Variants of a minibinder against Mb0899c

The target was the uncharacterized protein Mb0899c from Mycobacterium bovis.

Target sequence: WLLVRGHGPQQPEISAYSHGHLTRVGPYLYCNVVDLDDCQTPQAQGELPVSERYPVQLSVPEVISRAPWRLLQVYQDPANTTSTLFRPDTRLAVTIPTVDPQRGRLTGIVVQLLTLVVDHSGELRDVPHAEWSVRLIF

Starting binder sequence: VSKSFLRRLLRQAKRALRDLRSGRKSVKEVKEAVKKISIELLREVNGDEGRSMFDNPNFRPKESYGKKPRDPFAEVEWLAEVLISILEEMIAA

This is the structural model for those sequences.
Amino acid sequence: WLLVRGHGPQQPEISAYSHGHLTRVGPYLYCNVVDLDDCQTPQAQGELPVSERYPVQLSVPEVISRAPWRLLQVYQDPANTTSTLFRPDTRLAVTIPTVDPQRGRLTGIVVQLLTLVVDHSGELRDVPHAEWSVRLIF
Amino acid sequence: VSKSFLRRLLRQAKRALRDLRSGRKSVKEVKEAVKKISIELLREVNGDEGRSMFDNPNFRPKESYGKKPRDPFAEVEWLAEVLISILEEMIAA
């Protein structure tokens, strides 16, 4: 596409790899960092074939790793979802087991870039302005 | 929005983070400073009506997972880092 090739912003992709399978996905949700009414939903959730024997190797590009970013690990029971915060410039790759002894099978990985809003009670909150999502297929 | 305006806010945000880390200011004082800087940024970008958008934090229906009670110091440190990242992104654009 013409604007993607050199004249407009390119939307960053994440990479997820497991045992010979690779997927690269663009954002599921991508909003202007300071205008959450200006959003695109350019891509569907990615898919990655996995097994219990091999972990997922997640990589994020520099535009994500330079910022504070959040990793959600979604399990078969979504109530078991875990959240990890990464400070800028601390991590660009993560190894994620596909089975947790207490949470069961990992079914999804979500990467988020964050912005700030002030809610109606006057509280400052970090909320996603961009998301990438990969569904794990056993 | 001018780059000089953004650089001023960035300096203020970085000072707030240093004050938190050094203990010069309380968690509550720094949280209020970060909020004030954030509001000033968002008013300049979105105008006065941008505050109603800030009062609707649930644009994203999937964010109910992973909520957690947090150490107040770590929470404010994180918010300050997010603000700094926003400002740096805008300056680089």

All structures and binding changes were predicted by a computational model, not measured.

With F54→D/R60→Y/E63→D/Y65→D swapped in, the binder was predicted to bind much like the start, which remained the working design. In a shifted pose, binder Y60 met target L72 and P128, and binder D65 formed a salt bridge with target R70. Salt bridges lost at target E123 and R87 may have offset these gains.

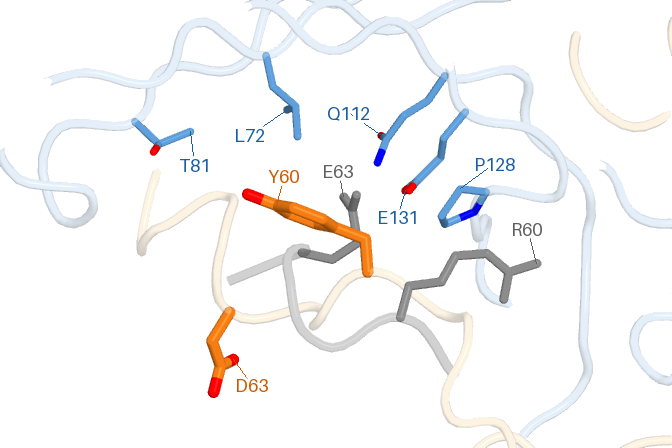
R60→Y/E63→D near target L72 and P128, with old side chains gray, new ones orange and target residues blue. Each close-up shows one of several predicted models, with close polar atoms joined by dashes; the description keeps to bonds found in a majority of the models.

Between the working design and the V45→F/D55→Y/E63→S/W78→S candidate, the model favored neither. Shrinking binder W78 removed its packing against target P68, F86 and L114 and its hydrogen bond to target D126. The binder shifted, and new helix 2 contacts with target V34, D35 and L124 may have compensated.

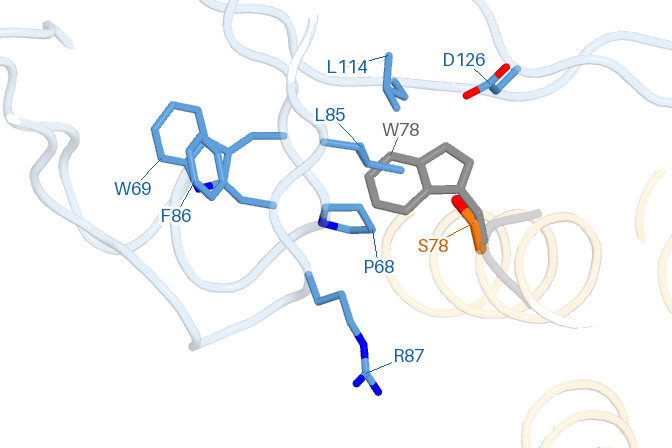
W78→S beside target P68, L85, F86, L114 and D126.

Predicted affinity following N46→L/R60→V/W78→Y/E81→Q decreased slightly relative to the working design. Binder Y78 kept the hydrogen bond to target D126 but did not reach F86 or L114, while binder Q81 replaced a salt bridge to target R87 with a hydrogen bond. Either change could have contributed.

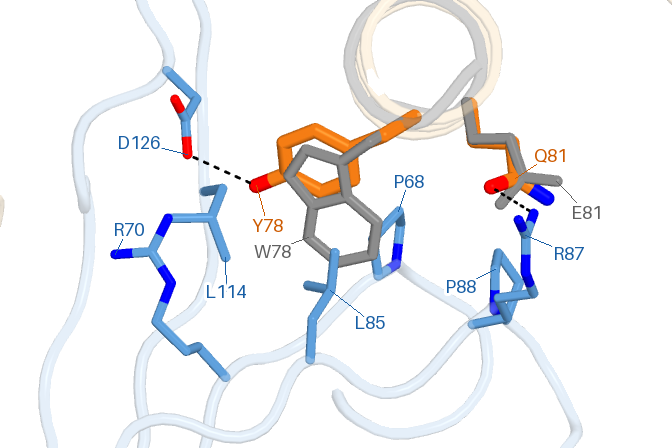
W78→Y/E81→Q with target R87, L114 and D126.

Introducing N46→I/W78→A/L79→Y/S85→M gave a far weaker binder in the model. Binder A78 retained only target L85, while the bulkier binder Y79 spread across target L116 and L124 to D126, and binder M85 left target P68. Because serine had been tolerated at position 78, losing tryptophan seemed an insufficient explanation, and added bulk may have helped displace the binder.

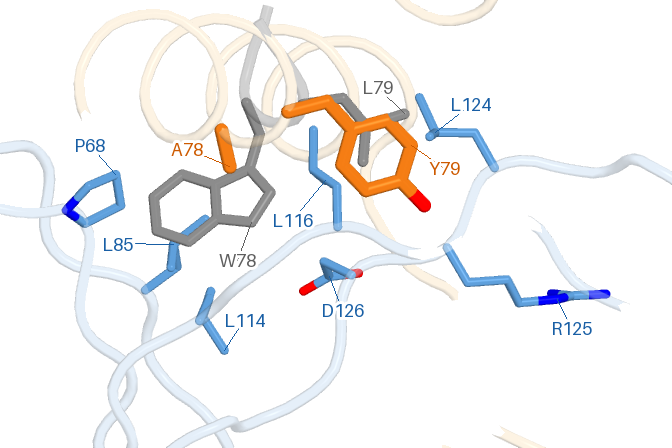
W78→A/L79→Y among target L85, L116, L124 and D126.

Of the working design and the G66→H candidate, neither was the better predicted binder. The histidine rested against target A79, but the pose moved, and binder V45 and F59 lost their packing on target V34 and L36.

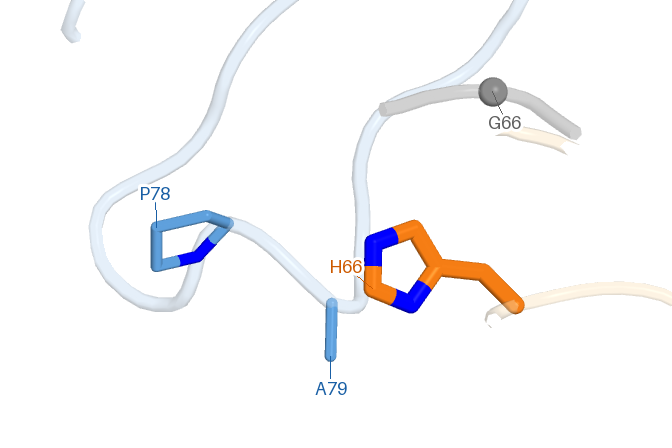
G66→H near target P78 and A79.

Computed affinity after K31→H/R60→W/Y65→I/I86→V was maintained. Binder K35 took over from K31 in pairing with target E123. The shorter binder V86 no longer reached target L116, a loss perhaps balanced by binder W60 and I65 lying against target R125 and L72, respectively.

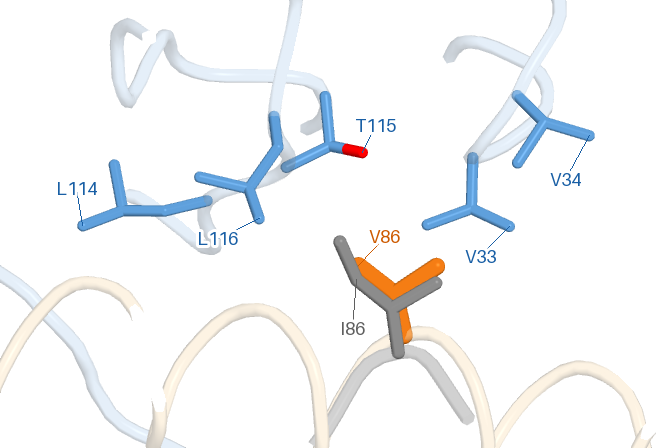
I86→V beside target V33, T115 and L116.

Swapping in S52→Q/F59→Y/K67→A/E81→D produced a stronger predicted binder, which became the working design. The ring at binder position 59 moved from target L36 to V127. Binder D81 preserved the salt bridge to target R87 and added packing against P68 and P88, whereas binder Q52 and A67 only grazed the surface. The mutations came together, so none could be credited alone.

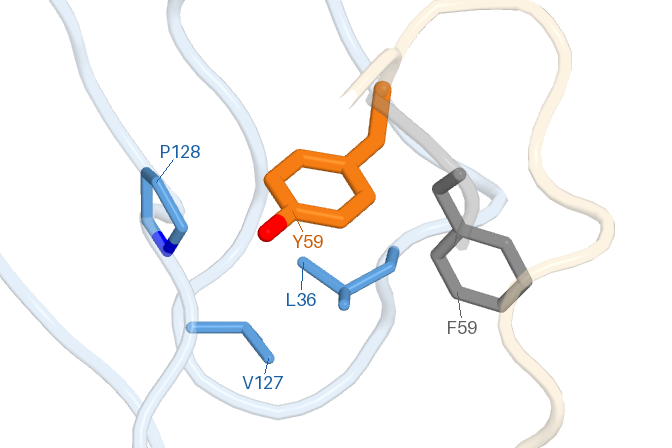
F59→Y with target L36, V127 and P128.

Between the new working design and its Y65→E candidate, the model had no preference. Binder Y65 had packed against target L72 and T81, where glutamate made only glancing contact. An aromatic ring thus appeared dispensable here.

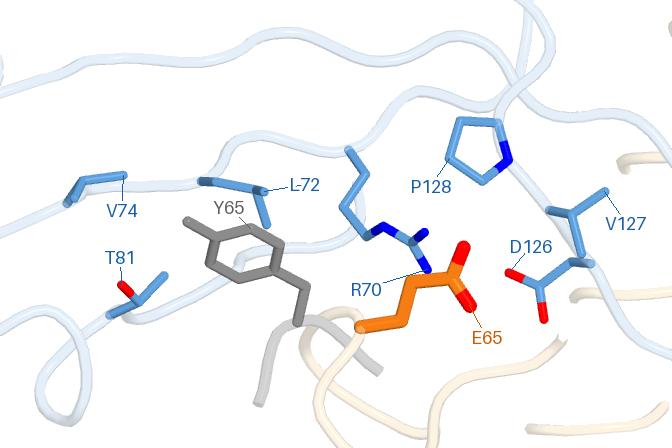
Y65→E near target R70, L72 and T81.

Following S64→Y/A67→K/D81→E/E89→D, predicted affinity stayed level with the working design. Binder Y64 settled against target L72, V74 and T81, while binder E81 kept only its salt bridge to target R87. Positions 67 and 81 had reverted without net cost, hinting that neither was essential to the earlier gain, although the new tyrosine might have masked a loss.

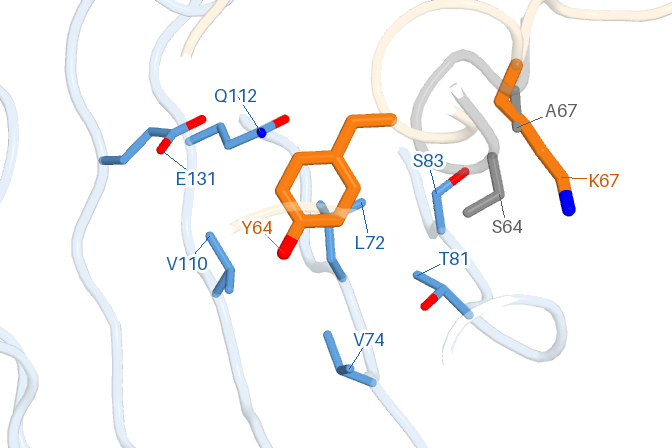
S64→Y/A67→K beside target L72, V74, T81 and S83.

With S38→H alone, the binder ended up stronger in the model, and this candidate became the working design. The serine in helix 2 had touched target L124. Histidine instead packed against target L116 and hydrogen-bonded to its backbone, suggesting that a longer polar side chain fitted this strand better.

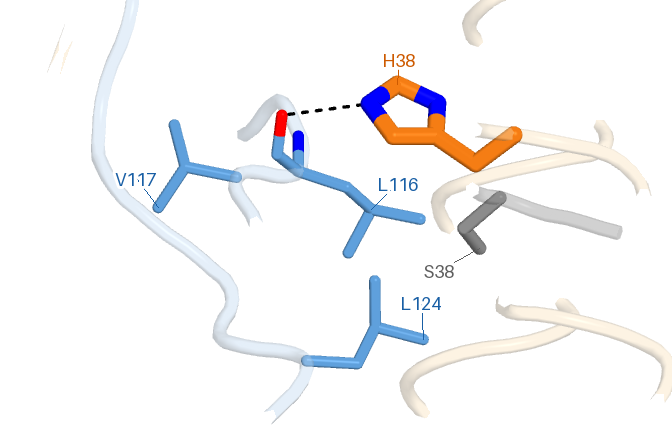
S38→H with target L116, V117 and L124.

Of the working design and the K35→M/M53→F/P61→I/E89→N candidate, neither was expected to bind better. Binder M35 lost lysine's hydrogen bond to the backbone of target G122 but still lay against V118 and L124. The nonpolar part of the lysine may therefore have supplied much of its value.

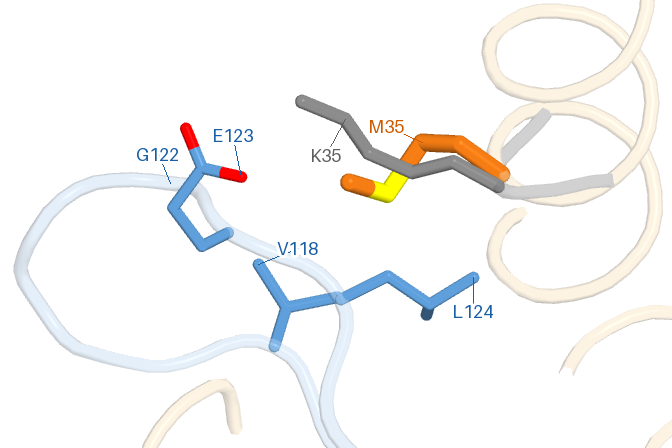
K35→M among target V118, G122 and L124.

Modelled affinity after H38→N/A67→P/K68→G/V82→I was essentially unchanged. Binder N38 lacked the backbone hydrogen bond but still packed on target L116, and binder I82 added target D126 to valine's contacts. Reaching target L116 may have mattered more than the hydrogen bond, unless the other mutations compensated.

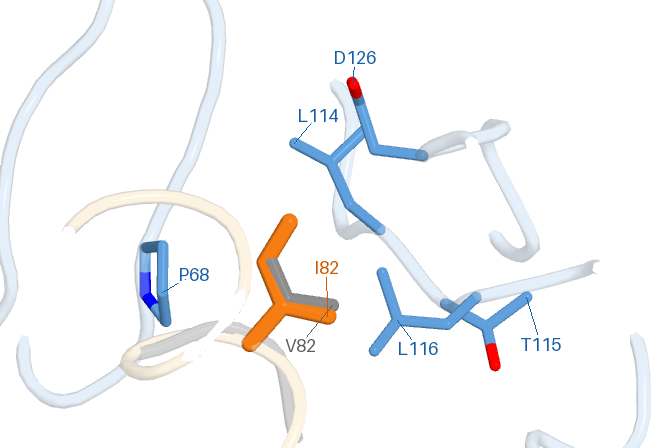
V82→I beside target P68, L114, L116 and D126.

Substituting D55→P left the binder predicted to bind like the working design. The aspartate had only brushed target H120, and the proline only brushed target D37, consistent with a peripheral loop position.

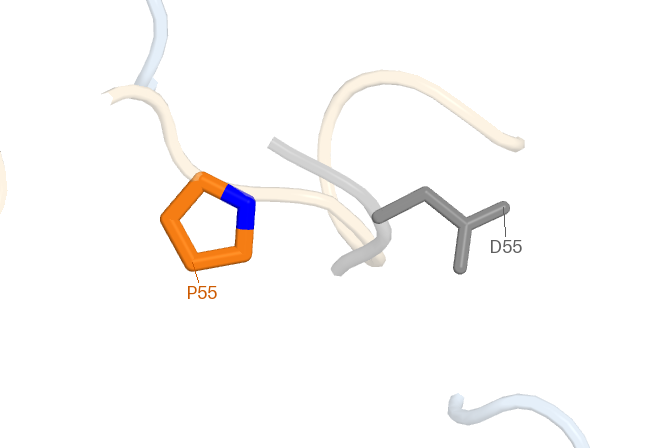
D55→P, with no target residue close enough to be drawn.

Comparing the working design with the E49→K/Q52→S/G66→S/E89→D candidate, the model preferred neither. Binder K49 formed a salt bridge with target D35, and binder S66 hydrogen-bonded to the backbone of target A79. In the shifted pose, however, binder Y59 lost its packing on target L36 and its hydrogen bond to the target P128 backbone, possibly cancelling those gains.

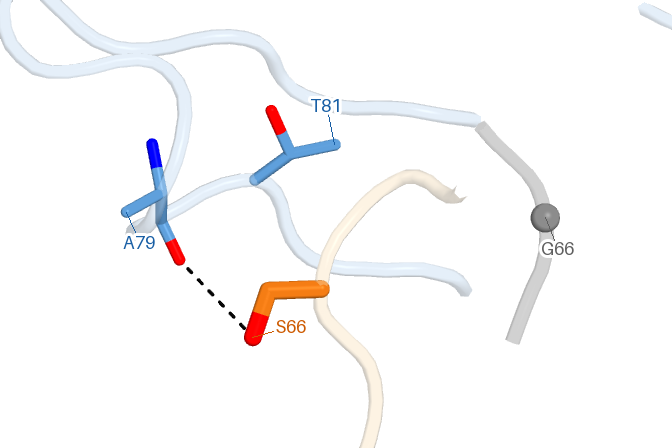
G66→S near target A79 and T81.

Predicted affinity following M53→F/F54→E/K68→E/P69→N held steady. Binder F53 lay along target V118 to H120, where methionine had contacted target V34 and L36. Replacing binder K68 removed a positive charge near target R125, but binder E54 approached target D119, perhaps exchanging one repulsion for another.

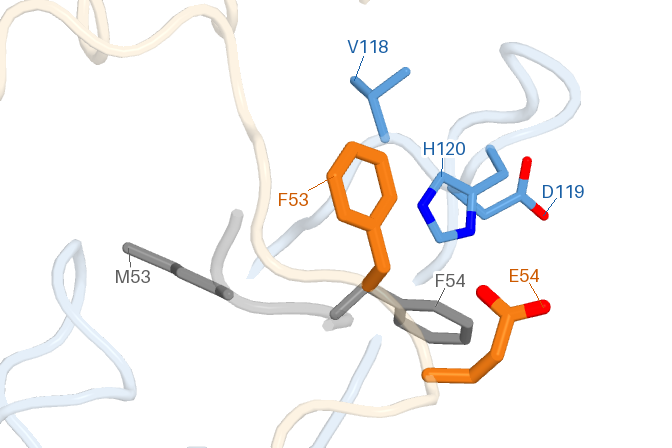
M53→F/F54→E beside target V118, D119 and H120.

With F54→L/E63→P/K68→R/D71→T, the binder became slightly stronger in the model, and these mutations were carried forward. Binder position 63 lost a salt bridge to target R125, position 68 no longer held a like charge near that residue, and binder Y59 gained packing on target P128. None of the new side chains made firm contact, so the contacts did not clearly explain the gain.

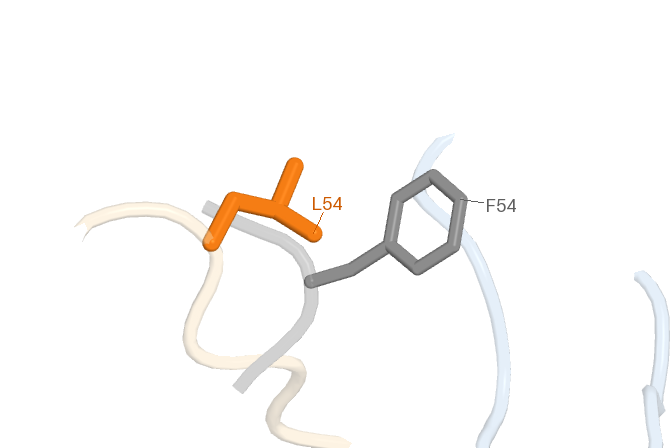
F54→L, with no target residue near enough to be shown.

This candidate was the best overall and was predicted to bind far better than the start. It carried S38→H/S52→Q/F54→L/F59→Y/E63→P/K67→A/K68→R/D71→T/E81→D, and its interface was modelled with confidence.

Final binder sequence: VSKSFLRRLLRQAKRALRDLRSGRKSVKEVKEAVKKIHIELLREVNGDEGRQMLDNPNYRPKPSYGARPRTPFAEVEWLADVLISILEEMIAA

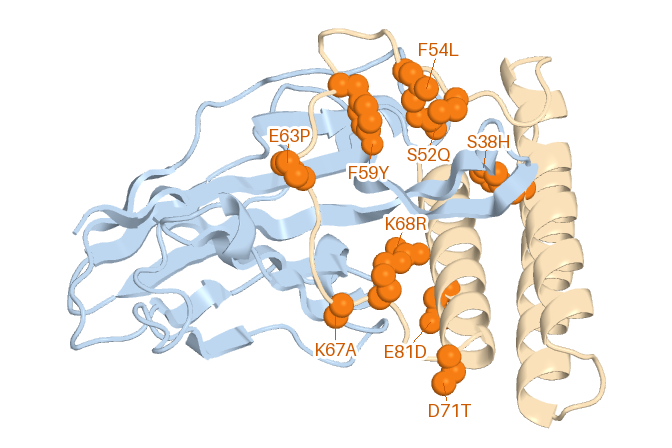
The final complex, with the target pale blue, the binder pale orange and side chains differing from the start as orange spheres.

The predictions favored a binder that covered the target's nonpolar surface with helices 2 and 3. Binder L41, L42, V45 and M90 gathered around target V34, while binder V82, L83 and I86 covered target L116. Binder W78 spanned target P68, L85, F86 and L114, although serine was tolerated in one combination. Acidic residues at binder positions 77 and 81 paired with target R87, and position 35 accepted a long side chain, lysine or methionine, against target V118 and L124.

The clearest preference was for histidine over serine at binder position 38, apparently for a side chain able to reach target L116. The favored designs also had tyrosine at binder position 59, which in the final complex lay among target L29, C31, L36, C39 and P128 and hydrogen-bonded to the P128 backbone, though it was never tested alone. The predictions argued against combining a small residue at binder position 78 with bulkier ones at 79 and 85 and, more weakly, against pairing Y78 with a neutral Q81. New loop contacts generally brought no predicted benefit when the pose shifted and existing contacts were lost.